Engineer: A loop glycine between two lysines marks the site on our target, an SCP2 domain-containing protein from Halobacillus.

The target sequence is: METILEWMNSVNDRQDLLPLWKERPIVIFIQEEEKMVPLTVNSNEIKIDHDYEFHRQVHIEGNPQNIKKMLEGKVKLTDLHPHVVHVKGKLRDLLYVESLFFLAK

The starting minibinder, 78 residues long, is: MDLKNKSDEELVDLIIELFKDEDATLESVKTFRLIVKEMARREGVTSEEDLEQFEKKFIAAFKKYGPSKHAFDKSFLQ

Backbone model:
């Protein structure tokens, strides 16, 4: 949880990383074991959003240690074993979300 | 997957199909990067930094024009 909040703050400090105002938001579901955090990324911010609408979705599931490494930009998605972290979404959106991990530092 | 025996057009077709997938996974990301790495190798790009720039140009073109052969042509012109 703490790593997710720290990452969100870093993304919010980097307005150049957010989508353009006319693009549809992306909803990122980060699931650490049993706990799932829905995040909406729009032109103004990334925020925890339990009232998200039907948007493009990115699902990321894994144990807390691997999610932490990924959020801190210490590993690329391609460096993780498929059964350690599971992701699903449009390829373009997966690549965008990965870029947030590395650029929001 | 044996990418070295595929033509440039075949590699582009594979990428276009990957970008159409609504439920891409970690394996899809790995496949995309393998294809981009092979395309970069054909252009003589081998350093990690230059490979990342090659990939960024490719993704930017697809964002602008969509996943199409036209976007691929634009990525090599920029």
């Amino acid at each position: 949880m703490e790593t997710i909040l720290e990452w969100m703050n870093s993304v919010n400090d980097r307005q150049d990383l957010l989508p353009l105002w006319k693009e549809r938001p992306i909803v990122i579901f980060i699931q650490e074991e049993e706990k799932m955090v829905p995040l909406t990324v729009n032109s103004n911010e990334i925020k925890i959003d339990h009232d998200y609408e039907f948007h493009r979705q990115v699902h990321i599931e894994g144990n807390p240690q691997n999610i932490k490494k990924m959020l801190e930009g210490k590993v690329k998605l391609t460096d993780l074993h498929p059964h350690v972290v599971h992701v699903k979404g449009k390829l373009r959106d997966l690549l965008y979300v990965e870029s947030l991990f590395f650029l929001a530092k | 997957m044996d990418l070295k025996n595929k033509s440039d057009e075949e590699l582009v077709d594979l990428i276009i199909e990957l970008f159409k997938d609504e439920d891409a996974t970690l394996e899809s990301v790995k496949t995309f990067r393998l294809i981009v790495k092979e395309m970069a190798r054909r252009e003589g790009v081998t350093s990690e930094e230059d490979l990342e720039q090659f990939e960024k140009k490719f993704i930017a073109a697809f964002k602008k024009y969509g996943p199409s052969k036209h976007a691929f042509d634009k990525s090599f012109l920029q």

How do they meet?

Analyst: Every structure and binding outcome here is computed, not measured. Binder Ala24 forms a backbone-to-backbone hydrogen bond with that glycine, target Gly89. Binder Phe19, Leu26, Val29, Phe32 and Ile59 cover a patch of target leucines, while Glu22, Arg33 and Glu52 form salt bridges.

Engineer: Does combining p.Phe19Met, p.Leu26Tyr and p.Lys30Tyr make the binder less effective?

Analyst: Yes, far less effective, by prediction. Originally, Phe19 rests on target Leu91 and Arg92, Leu26 on Leu77, Leu80 and Pro82, and Lys30 hydrogen-bonds to the Leu80 backbone. The variant has no reliable placement. Two tyrosines may crowd helix 2, but no mutation is isolated. The starting design remains the current lead.

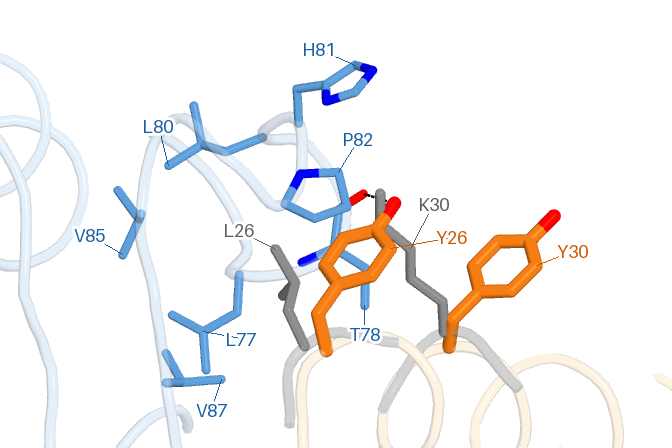
Mutations p.Leu26Tyr and p.Lys30Tyr, old side chains gray and new ones orange, with target residues including Leu77, Leu80 and Pro82 in blue. Dashes in these pictures mark polar contacts in a single prediction; the discussion ignores those that don't recur across predictions.

Engineer: Assume p.Glu22Trp, p.Ala24Phe and p.Arg33Gln are introduced. Is binding predicted to drop?

Analyst: Yes, it's predicted to drop steeply, with no dependable complex. The variant removes the charges that pair with target Lys90 and Glu98, and puts a ring where Ala24 sits against target Gly89 and Leu91. Any of these could be responsible.

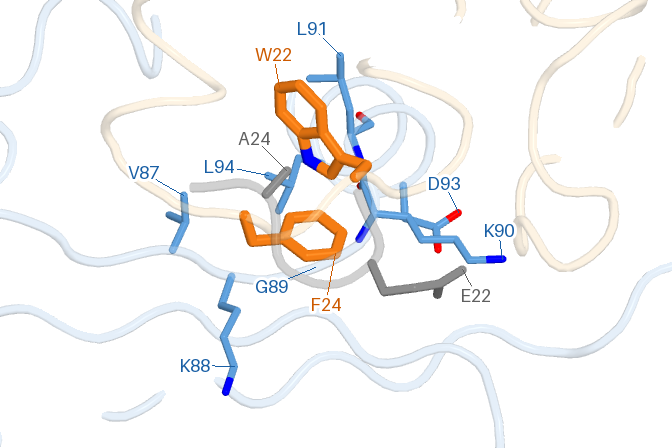
Mutations p.Ala24Phe and p.Glu22Trp, laid onto the earlier pose near target Gly89, Lys90 and Leu91.

Engineer: How does binding shift, if at all, with p.Ala24Thr alone?

Analyst: Predicted binding shifts sharply downward, and the binder's position becomes uncertain. Alanine's methyl group fits against target Leu91 while its backbone bonds to Gly89. I infer that so close an approach leaves little room for a branched side chain.

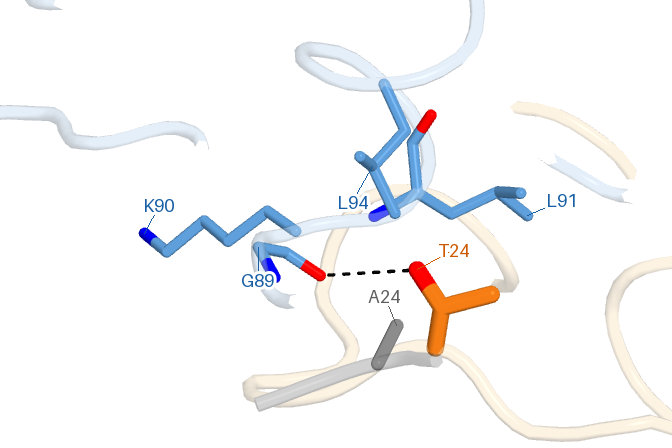
Mutation p.Ala24Thr beside target Gly89, Lys90, Leu91 and Leu94.

Engineer: Report the expected outcome of p.Ser28Tyr relative to the current lead.

Analyst: Binding is likely impaired, so the starting design stays. Serine and tyrosine both only graze target Leu91 from helix 2, so the ring adds no real packing. Binder Arg33 also ends up near target Lys76, and those like charges may repel.

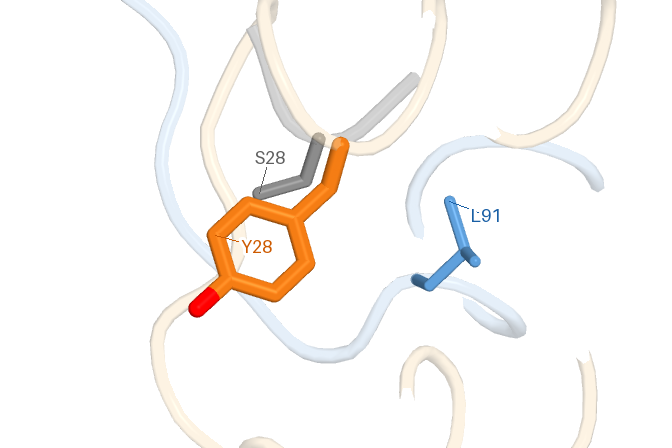
Mutation p.Ser28Tyr with target Leu91.

Engineer: If we swap in p.Phe19Tyr and p.Val29Leu, does the binder hold on any differently?

Analyst: Yes, it's predicted to hold on far better, and this becomes the current lead. In helix 2, Val29 touches target Leu94, whereas Leu29 reaches Leu77, Thr78 and Leu95. In helix 1, Tyr19 keeps phenylalanine's contacts. Binder Arg33 gains a hydrogen bond to target Thr78, though it also nears Lys76. Leucine plausibly fills the hydrophobic patch better, but the two mutations' effects can't be separated.

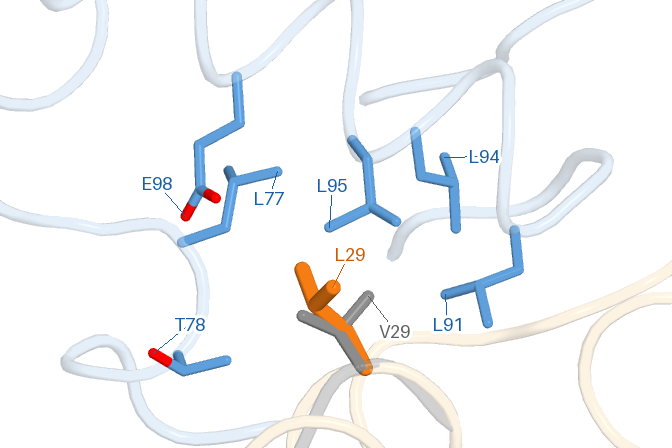
Mutation p.Val29Leu among target Leu77, Thr78, Leu94 and Leu95.

Engineer: True or false: p.Asp23Asn makes it a weaker binder.

Analyst: False; predicted binding barely shifts, and Asp23 stays. Either loop residue lies against target Lys88, which suggests the negative charge isn't essential here.

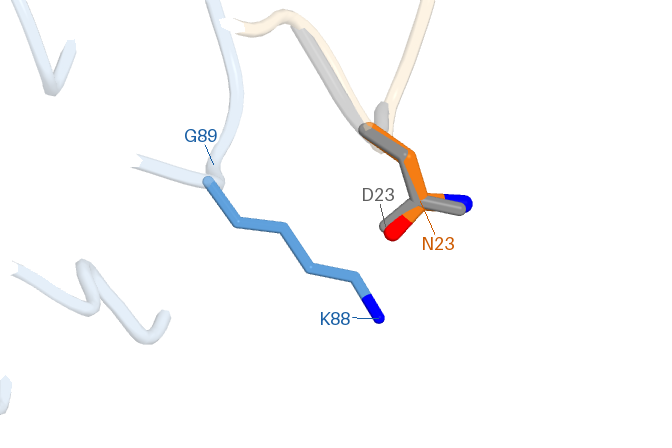
Mutation p.Asp23Asn near target Lys88 and Gly89.

Engineer: Do p.Glu22Tyr and p.Leu29Tyr together render the binder less effective?

Analyst: Yes, it's predicted to be much less effective. In the current lead, Glu22 leans on target Lys90 and Leu29 sits among Leu77, Thr78 and Leu95. The variant finds no convincing fit. Tyrosine may be too bulky and polar for position 29, though the loop mutation could also contribute.

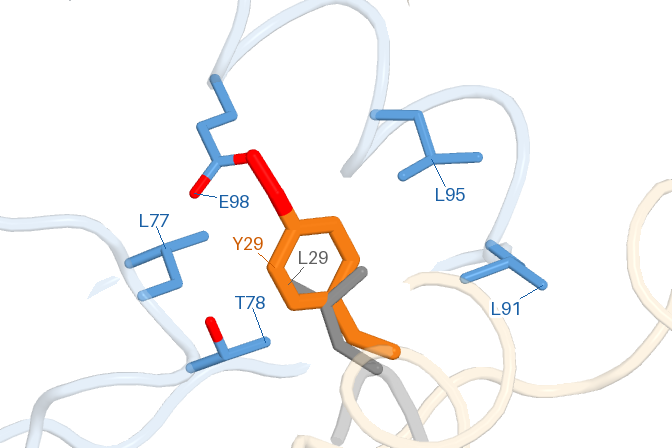
Mutation p.Leu29Tyr with target Leu77, Thr78, Leu91, Leu95 and Glu98.

Engineer: Suppose we introduce p.Asp50Ala, p.Tyr65Asn and p.Phe76Leu. Does binding drop?

Analyst: Yes, it's predicted to drop a long way. None of these positions steadily touches the target, before or after. Yet binder Arg33 loses its hydrogen bond to target Thr78, Glu52 its salt bridge to Lys76, and Ile59 its contact with Leu95. Positions 50 and 65 share helix 3 with Glu52 and Ile59, so that helix may be disturbed.

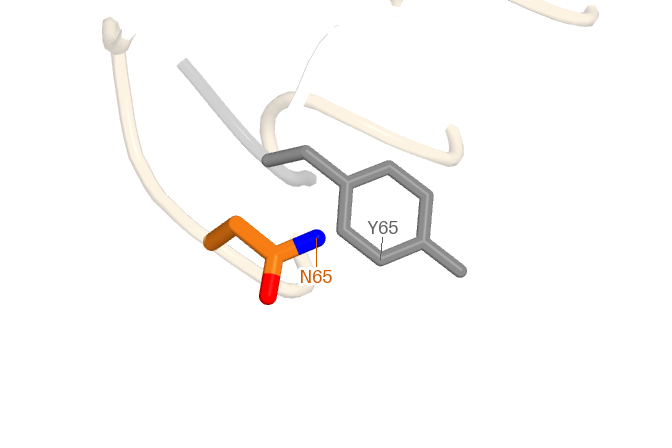
Mutation p.Tyr65Asn, with the old binder laid onto the new pose and no target residue close enough to draw.

Engineer: Can you tell me how binding shifts with p.Lys20Met and p.Tyr65Asn?

Analyst: It shifts far downward in the prediction. Neither position has a lasting target contact in either form. Elsewhere, binder Tyr19 leaves target Leu91 and binder Leu26 picks up Val87. Two poor variants now share p.Tyr65Asn, hinting that Tyr65 supports the binder's fold, though neither isolates it.

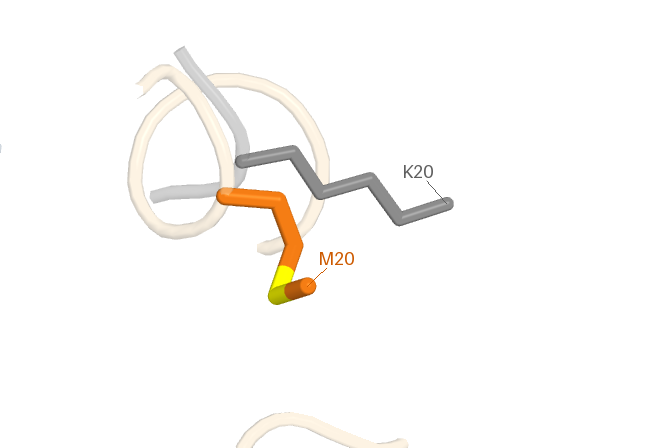
Mutation p.Lys20Met, with no target residue near enough to show.

Engineer: What's the expected outcome of p.Ala24Ser with p.Phe32Val, against the current lead?

Analyst: Binding is likely much impaired, with no trustworthy bound arrangement. Phe32 spans target Leu91 and Leu95 from helix 2, and valine probably can't cover both. Serine puts a hydroxyl where Ala24 meets the nonpolar target Leu91. Either could be costly.

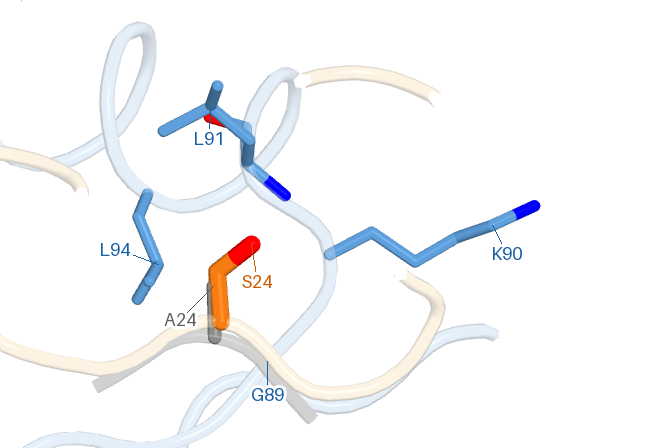
Mutation p.Ala24Ser beside target Gly89, Lys90, Leu91 and Leu94.

Engineer: With p.Ile35Ala, p.Ser68Thr and p.Phe76Leu swapped in, does the hold change?

Analyst: Yes, the modelled hold improves, and all three join the current lead. Neither the old nor the new residues steadily contact the target, so the effect seems indirect. Binder Asp21 gains a backbone-to-backbone hydrogen bond with target Leu91, Tyr19 trades Leu91 for Leu95, Leu26 adds Val87, and Arg33 is no longer near Lys76. The binder may settle differently, but no single mutation can take credit.

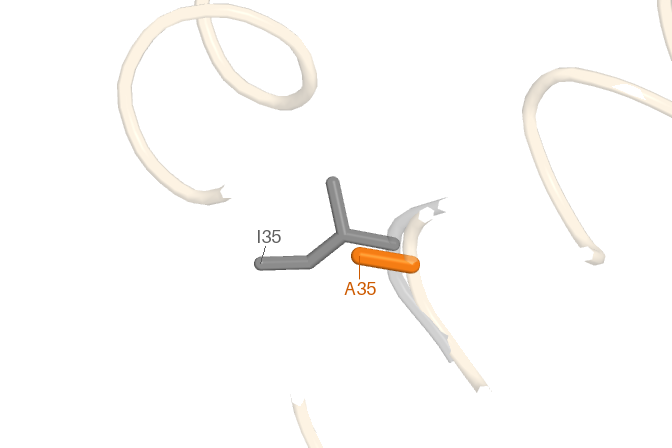
Mutation p.Ile35Ala, with no target residue in drawing range.

Engineer: True or false: p.Phe58Val weakens binding.

Analyst: False, it's predicted to strengthen binding, and this variant becomes the current lead. Neither side chain at this helix 3 position holds a steady target contact, so the contacts don't explain the gain.

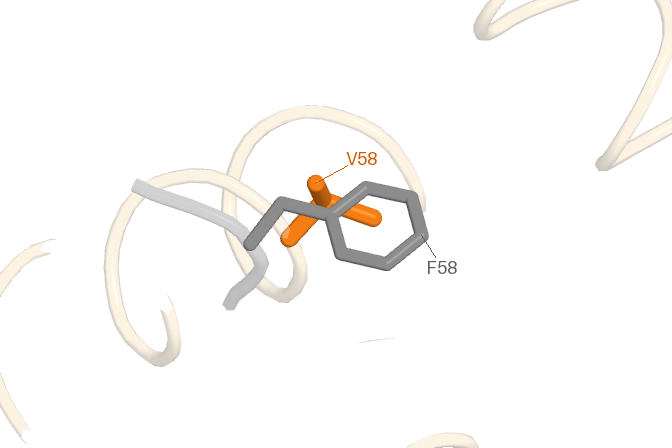
Mutation p.Phe58Val, with no target residue close enough to appear.

Engineer: Does p.Ala24Trp with p.Leu26Thr leave the binder less effective?

Analyst: Yes, computed binding is far poorer, and no clear docking emerges. Tryptophan probably can't fit where Ala24 approaches target Gly89, while threonine offers less nonpolar surface to Leu26's target partners, Leu77, Pro82 and Val87.

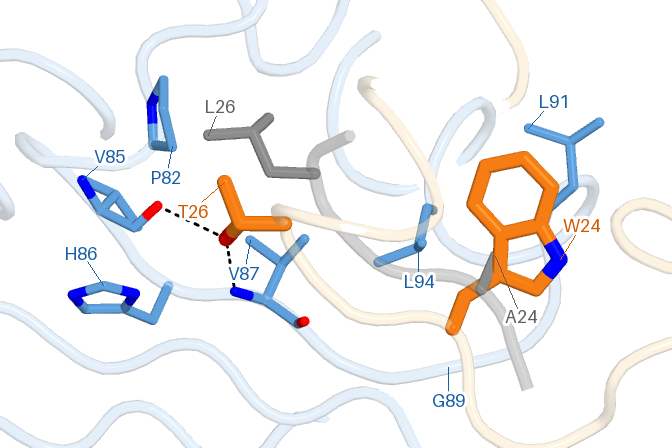
Mutations p.Leu26Thr and p.Ala24Trp near target Pro82, Val87, Gly89 and Leu91.

Engineer: Assume p.Asp21Gln is introduced. Is a drop predicted?

Analyst: No, binding is predicted to stay level, so Asp21 remains. This loop position bonds to target Leu91 through its backbone, which glutamine does too. Binder Glu22 gains salt bridges to target Lys90 and Arg92, without evident benefit.

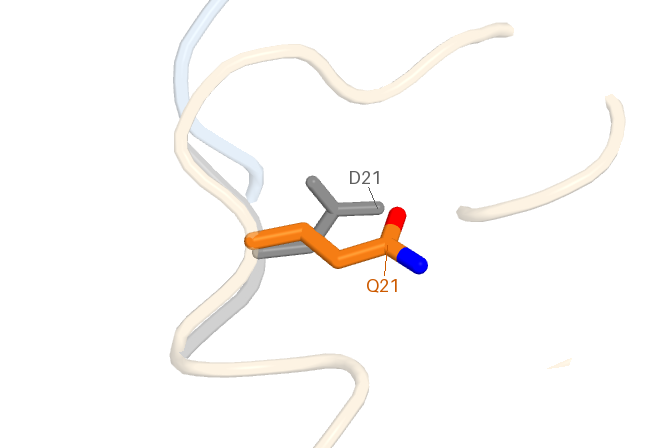
Mutation p.Asp21Gln, shown without target residues.

Engineer: How does binding shift, if at all, with p.Glu17Asp?

Analyst: It isn't predicted to shift appreciably, and Glu17 stays. Neither acid steadily reaches the target from helix 1. Binder Glu22 gains a salt bridge to target Arg92, again to little effect, perhaps because water competes for such charges.

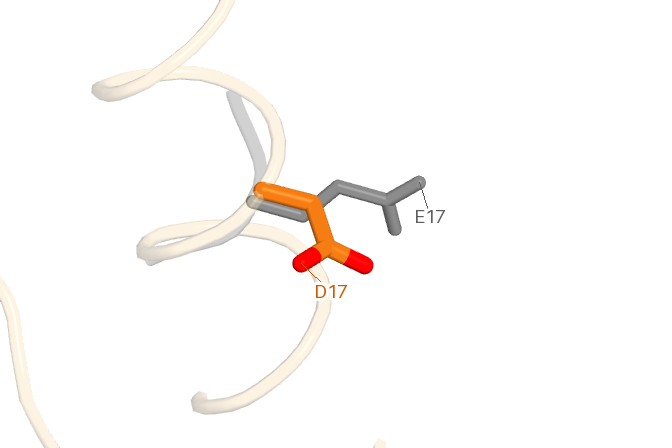
Mutation p.Glu17Asp, with no target residue near enough to draw.

Engineer: Report the expected outcome of p.Tyr19Phe, p.Leu26Tyr and p.Arg33Thr.

Analyst: Binding is likely severely impaired relative to the current lead, and the binder sits differently. Thr33 loses arginine's hydrogen bond to target Thr78 and salt bridge to Glu98. Tyr26 meets target Thr78, Asp79, Leu80 and Leu91 instead of Leu77, Pro82 and Val87. Phe19 keeps target Arg92, adding a backbone hydrogen bond, but loses Leu95. The blame can't be apportioned.

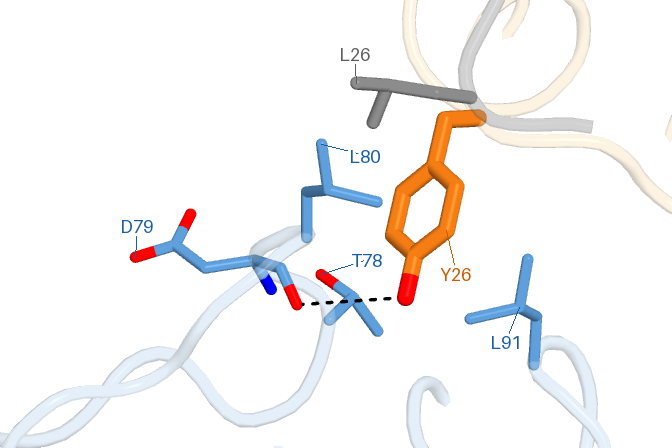
Mutation p.Leu26Tyr, with the old binder laid onto the new pose, near target Thr78, Asp79, Leu80 and Leu91.

Engineer: Which design is best overall?

Analyst: The one carrying p.Phe19Tyr, p.Val29Leu, p.Ile35Ala, p.Phe58Val, p.Ser68Thr and p.Phe76Leu. It's predicted to bind far better than the start, with a confidently modelled interface.

Its sequence is: MDLKNKSDEELVDLIIELYKDEDATLESLKTFRLAVKEMARREGVTSEEDLEQFEKKVIAAFKKYGPTKHAFDKSLLQ

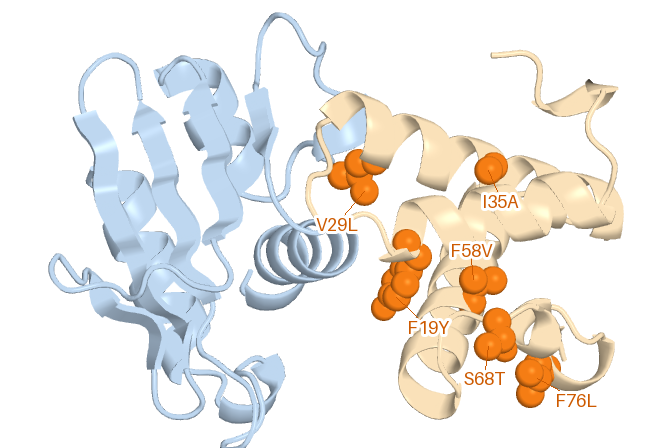
The final complex, target pale blue and binder pale orange, with side chains that differ from the start as orange spheres.

Engineer: What does this target want from a binder?

Analyst: The predictions favor a loop that pairs backbones with the target, binder Asp21 with Leu91 and Ala24 with Gly89. Keep alanine at 24: every variant replacing it fares far worse, including threonine alone. Position 21 tolerates glutamine, and 23 asparagine.

Over the target's leucine-rich patch, they favor leucines at binder positions 26 and 29 and aromatic rings at 19 and 32, with Ile59 alongside. Around it, binder Lys30 bonds to the target backbone, Arg33 engages target Thr78 and Glu98, and Glu52 pairs with target Lys76.

Avoid tyrosine at 28. On evidence from combined mutations only, also avoid tyrosine at 26 or 29, shrinking Phe32, or replacing Arg33 or Tyr65. Extra salt bridges from Glu22 bring no clear predicted gain, whereas positions without steady target contact, such as 58, can improve predicted binding.